Scientist: How can a small helical binder cover exposed leucines while satisfying the polar and charged groups around them? That is the problem this site on the ATPase WRNIP1 poses.

The target is: MEAILMRAVRSLGIQVVRQDEQHTDSASGNDSKNSESPVCIEEKALHTLAYLCDGDARTGLNGLQLAVQARLTAGKSSHQNSMHKYPADTVLITEEHVKEGLQRSHILYDRAGEEHYNCISALHKSMRGSDENASLYWLARMLEGGEDPLYVARRLVRFASEDIGLADPLALPQAVAAYQGCHFIGMPECEVLLAQCVVYFARAPKSIEIYGAYSNVKECLRSHQGPLPPVPLHLRNAPTRLMKDLGYGKGYKYNPMYKEPVNQEYLPEELKGINFFKERRK

The starting minibinder is: GSSSAIQRRRLATLRRMRRKFPQLYEELEDAGGDDGDDDDAAFAANSRYNQRSMQRSIDAMEEELERRHQ

Structure prediction before any mutation:
């Protein structure tokens, strides 16, 4: 395990540093050929990463990748211990950074077991129930437990349409913006983007109208016996002369060319009159 | 300025990561057995996502460097 991580680090041009980096007794000679801003990783961080991955090299590489990427895109090292004496432009990957990288790993979340699955369920139910206080608690518990912020953001995108829908059309854009923001800046800074989105969703009015109507369409399709009805001729595309000669598109009324609402059928004859938005009672 | 030089070096490391990580993952898959199709599918999906994420970070840094008037 550690040998694989060391090879990866070296192939990326990342230096491994010890806790006493500022006190190097090496007679190094002129090995200061590295004039570029170095990206460094603590030796302890590599040991911790190898230990926590428990022989799973894919998890180890994924954790390393997430940690390094997050640090390279953060702009500066704001969480460094002030006693560390590195050049101001050094990007240092610490033990905390690799733990955060692993905590964001999808694989590590699965290995943390049922707790994290139940937390996402609790978050969804709290937002659906409009309890912003509980919603924020479950979000924080997930992120502190190492959940991938992009996984959380993907679940919020679904919630925006499924549970909020057209009751608040701004919910979906906000979930997508939170996803993109999490992608751009990573953990831990993206936490507040997710928190803002979660609180918005808890406070938002809720409607399952779209979810319900779409479910009715799916049930209609699934319960249909035999071949599905053909597309009505007036609605078909006629990209070839042959199709046009067969009547594809004939009789279609183009709505913008009419002053009044157009009376024409948009469903197959077999489904005429069906209303997928009509709630079926008990 | 020196700020631009720092950003160029960070960008170079990101570009190396974009190139090297797929190779490193591929080497593990060639050496590994068939240890569960669901885990492999989830890992592959995550790997593709991470590559797109890395490309977006590279694009953002390139745009920032072009925007600088030093």

Colleague: Every structure and binding effect here is predicted by computation, not measured. The residues being swapped are the binder's, and the partners they touch are the target's.

Scientist: The first step puts histidine in place of Phe21, valine in place of Leu24 and asparagine in place of Ser53. Phe21 lies against Leu12, Leu61, Leu64 and Gln65, Leu24 meets Ala8 and Leu61, and Ser53 hydrogen-bonds to Gln69. What happens?

Colleague: The variant is predicted to bind more weakly. His21 hydrogen-bonds to Asn62 and Gln65 but leaves Leu12 and Leu64, and Asn53 loses the Gln69 bond. Polar gains probably don't repay the lost hydrophobic cover.

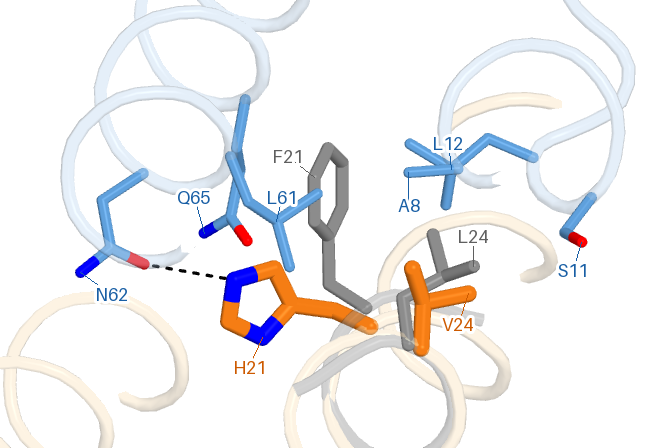
Histidine in place of Phe21 and valine in place of Leu24 near target Leu12 and Leu61, with old side chains gray, new ones orange and target residues blue. These views use one predicted model apiece and draw its polar contacts as dashes; the text goes by what most predictions agree on, which may be fewer bonds.

Scientist: From the starting design again, how about isoleucine in place of Leu14, leucine in place of Met54 and tryptophan in place of Arg56? Leu14 touches Leu72, Met54 touches Gln65, and Arg56 has no regular partner.

Colleague: Predicted binding is much weaker. No reliable bound structure emerges, so contacts cannot show why.

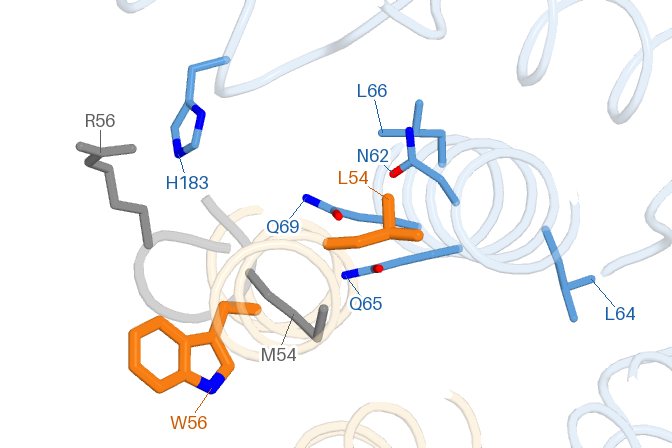
Leucine in place of Met54 and tryptophan in place of Arg56, overlaid on the earlier pose near target Gln65 and Gln69.

Scientist: And valine in place of Ile6, glutamine in place of Arg9 and tyrosine in place of Leu28? Ile6 meets Asp89, Arg9 meets Glu36 and Ser37, and Leu28 covers Ala57, Arg58 and Leu61.

Colleague: It is predicted to bind about as tightly, so the starting design stays. Tyr28 keeps Ala57 and Leu61, reaches Ile4 and hydrogen-bonds to Arg7, perhaps offsetting the lost Asp89 and Glu36 contacts.

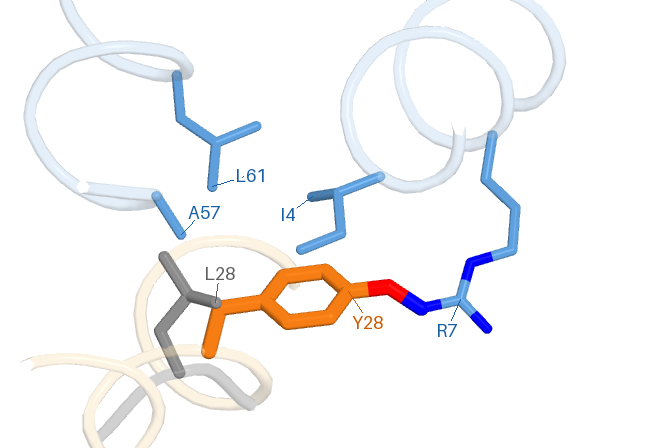
Tyrosine in place of Leu28 beside target Ile4, Arg7, Ala57 and Leu61.

Scientist: Take methionine in place of Leu14, leucine in place of Met17, glutamate in place of Leu28 and isoleucine in place of Tyr49. Met17 spans Leu12, Gln65, Val68 and Gln69, Leu14 and Leu28 sit as before, and Tyr49 has no lasting contact.

Colleague: This is predicted to bind far more weakly, and its placement is uncertain. Disturbing several hydrophobic contacts on the first helix may be too much.

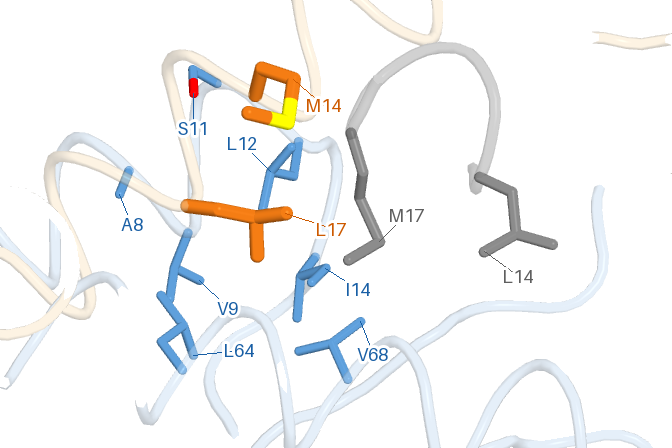
Leucine in place of Met17 and methionine in place of Leu14, overlaid on the earlier pose near target Leu12 and Val68.

Scientist: What of leucine in place of Gln7, threonine in place of Asp40, arginine in place of Ala45 and leucine in place of Tyr49? Only Asp40 has a steady contact, a salt bridge to Arg58.

Colleague: Tighter binding is predicted, making this the best design so far. The bridge goes, Arg45 brushes Ala112 and Gly113, and Leu49 grazes Gly145. Such faint contacts don't explain the gain.

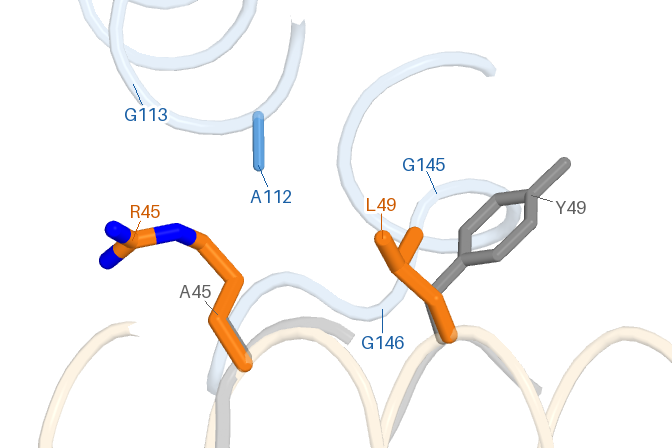
Leucine in place of Tyr49 and arginine in place of Ala45 near target Ala112, Gly113 and Gly145.

Scientist: On that design, consider glutamate in place of Met17, methionine in place of Leu24 and tyrosine in place of Arg52. Met17 now touches Leu12, Ile14 and Val68, Leu24 touches Ala8, Leu12 and Leu61, and Arg52 skims Gly146.

Colleague: The prediction is much weaker binding. Met24 adds Ser11 and Tyr52 finds Met187, but Glu17 only grazes the hydrophobic patch, where a charge is probably costly to bury.

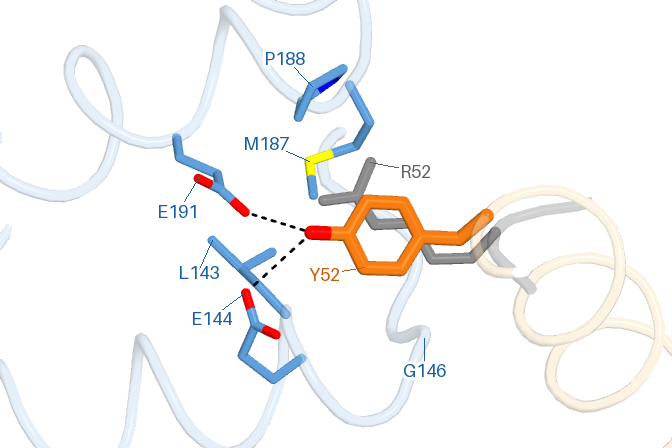
Tyrosine in place of Arg52 near target Gly146 and Met187.

Scientist: Suppose instead histidine in place of Leu49, asparagine in place of Arg52 and aspartate in place of Ser57. The first two lightly touch Gly145 and Gly146, respectively, and Ser57 hydrogen-bonds to Gln69.

Colleague: These swaps are predicted to bind more tightly, giving a new best design so far. His49 settles against Gly145, Asn52 hydrogen-bonds to the backbone of Leu143 and Glu144, and Asp57 keeps Gln69 while adding Thr73. Exposed backbone plausibly suits polar partners.

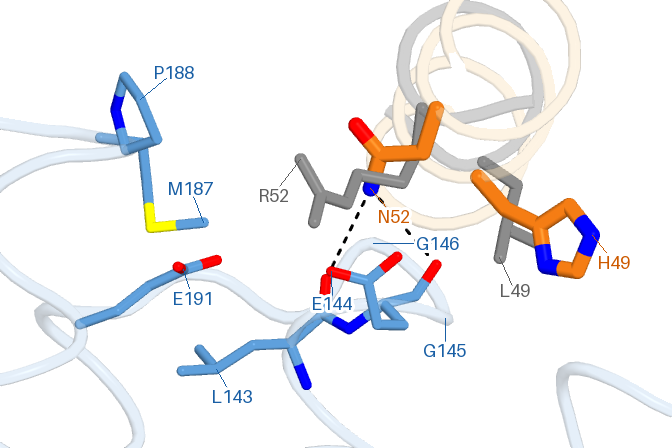
Asparagine in place of Arg52 and histidine in place of Leu49 near target Leu143, Glu144 and Gly145.

Scientist: The next step has glutamate in place of Thr13, alanine in place of Leu14, asparagine in place of Leu24 and tyrosine in place of Arg45. Thr13 bonds to Ser37's backbone and shares Leu72 with Leu14. Leu24 sits as before, and Arg45 lies along His116, Gly146 and Glu147.

Colleague: It is predicted to bind much more weakly, with no dependable pose. Shrinking one leucine and making another polar may strip away hydrophobic contact.

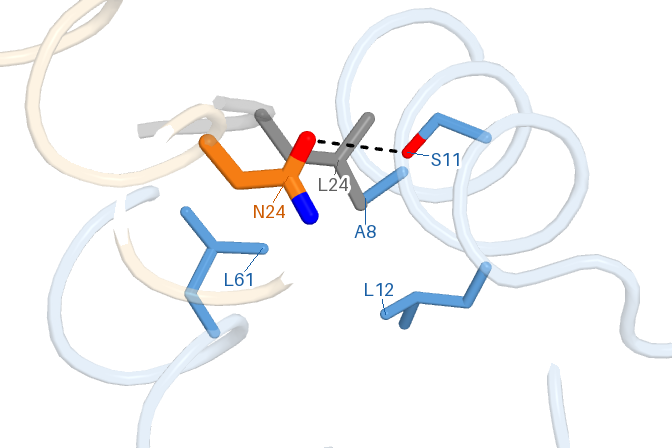
Asparagine in place of Leu24 near target Ala8, Leu12 and Leu61.

Scientist: How do lysine in place of Arg9, aspartate in place of Phe43 and tyrosine in place of Asn50 fare? Arg9 follows the Ser35 to Ser37 loop and pairs with Asp89, Phe43 touches Arg58, and Asn50's backbone bonds to Gln65.

Colleague: Far weaker binding is expected. Tyr50 gains contacts and Lys9 keeps the salt bridge, but binder residues 9, 10 and 13 lose their hydrogen bonds to Ser37. Releasing that loop may be the cost.

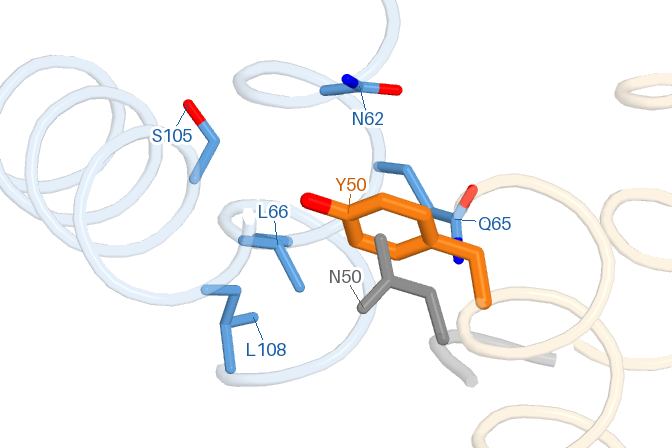
Tyrosine in place of Asn50 among target Asn62, Gln65, Leu66 and Leu108.

Scientist: Then glutamate in place of Ser2, glutamate in place of Leu28, methionine in place of Arg45 and glutamine in place of Asn46? Ser2 has no steady partner, Asn46 touches Tyr109, and Leu28 and Arg45 sit as before.

Colleague: The variant is predicted to bind much more weakly, despite new bonds from Glu2 to Lys76, Glu28 to Arg7, and Gln46 to Asn62 and Ser105. Position 28 leaves Leu61 and two backbone bonds to Ser37 vanish, which may matter more.

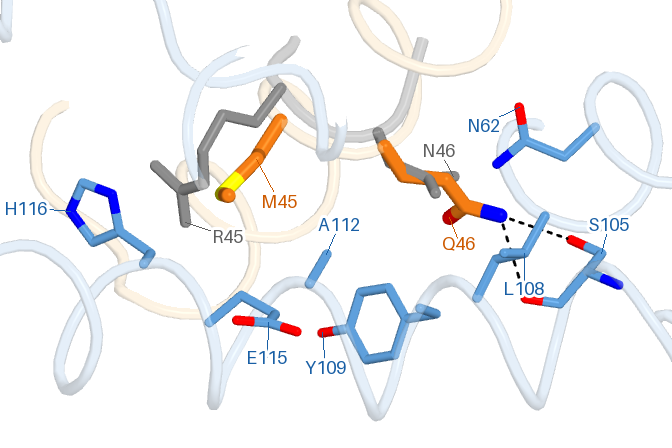
Methionine in place of Arg45 and glutamine in place of Asn46 near target Ser105, Tyr109 and His116.

Scientist: What about phenylalanine in place of Met17, leucine in place of Gln51 and arginine in place of Asn52? Met17 touches Leu12, Ile14 and Val68, Gln51 grazes Gln65, and Asn52 holds the backbone of Leu143 and Glu144.

Colleague: That is predicted to bind more tightly and becomes the best design so far. Phe17 also reaches Val39 and Leu72, probably filling the patch better. Leu51 still only grazes Gln65, while the restored Arg52 now forms salt bridges with Glu144 and Glu191. No swap can claim sole credit.

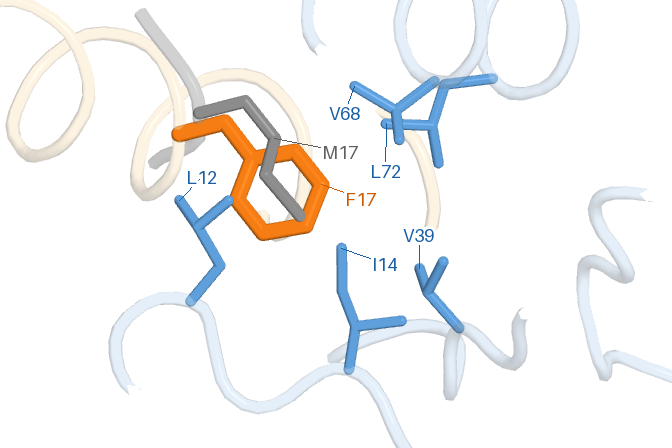
Phenylalanine in place of Met17 among target Leu12, Ile14, Val39, Val68 and Leu72.

Scientist: From there, take phenylalanine in place of Tyr25, lysine in place of Arg45 and phenylalanine in place of Leu51. Tyr25 touches Leu61 and hydrogen-bonds to Asn62 and Gln65, Arg45 bonds to His116, and Leu51 skims Gln65.

Colleague: Binding is predicted to weaken. Phe51 rests on Gln65, but the hydrogen bonds from positions 25 and 45 disappear, suggesting the hydroxyl or guanidinium group is useful.

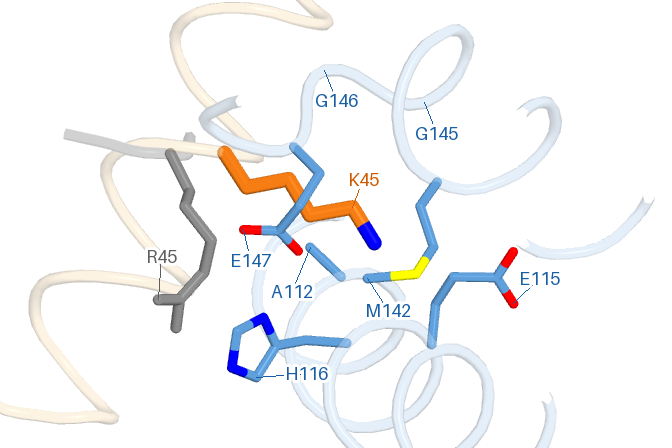
Lysine in place of Arg45 near target His116, Gly146 and Glu147.

Scientist: And valine in place of Arg10, glycine in place of Leu14, asparagine in place of Leu51 and glutamine in place of Met54? Arg10 bonds to Ser37 and Ala74 and joins Leu14 on Leu72, Leu51 skims Gln65, and Met54 covers Gln65 and Gln69.

Colleague: This is predicted to bind far more weakly, without a trustworthy pose. Glycine may both uncover Leu72 and loosen the helix.

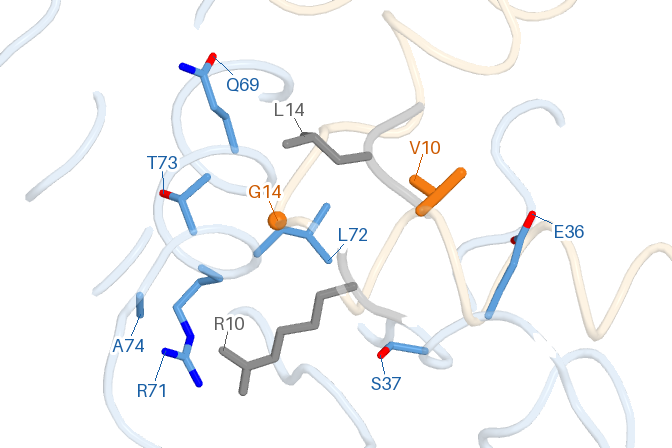
Valine in place of Arg10 and glycine in place of Leu14, overlaid on the earlier pose near target Ser37, Leu72 and Ala74.

Scientist: How about methionine in place of Leu24, lysine in place of Leu28 and tyrosine in place of Asp57? Both leucines touch Leu61 and its neighbors, and Asp57 bonds to Gln69.

Colleague: Much weaker binding is predicted. Met24 keeps the old contacts, but Lys28 loses steady touch with the target and Tyr57 drops the hydrogen bond. Either loss could contribute.

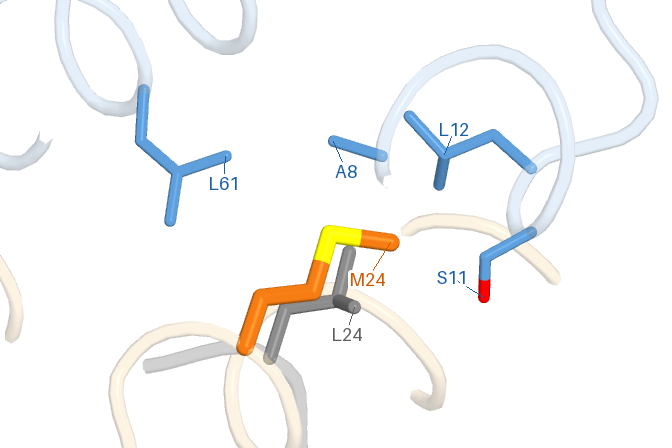
Methionine in place of Leu24 near target Ala8, Ser11, Leu12 and Leu61.

Scientist: Which design is best overall?

Colleague: The one that gains Phe17, which is predicted to bind far more tightly than the start: GSSSAILRRRLATLRRFRRKFPQLYEELEDAGGDDGDDDTAAFARNSRHNLRSMQRDIDAMEEELERRHQ

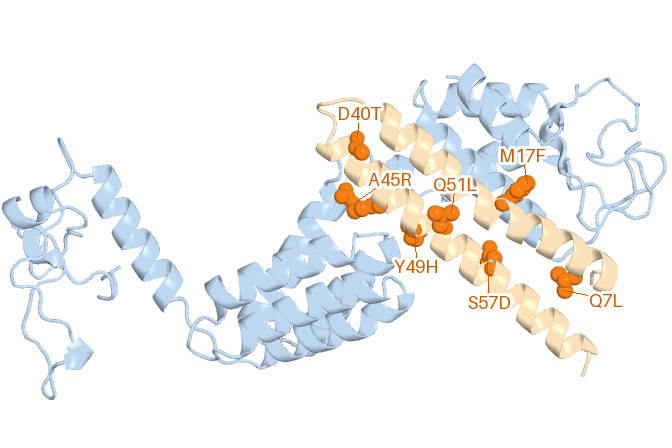
The final complex, with the target pale blue, the binder pale orange and side chains that differ from the start as orange spheres.

Scientist: So what does this target want?

Colleague: The predictions favor a hydrophobic stripe on the binder's first helix: Leu14, Phe17, Phe21, Leu24 and Leu28, covering target Leu12, Leu61, Val68 and Leu72. Around it, binder Arg9, Arg10 and Thr13 hold the Ser37 loop, and Tyr25 bonds to Asn62 and Gln65. On the second helix they favor polar side chains: Arg45 at target His116, His49 and Arg52 around Glu144, and Asp57 at Gln69.

They argue against charges at binder positions 17 and 28, replacing Leu14 or Leu24, and trading Ser37 bonds for contacts elsewhere. Because swaps always come in groups, each single-position preference remains an inference.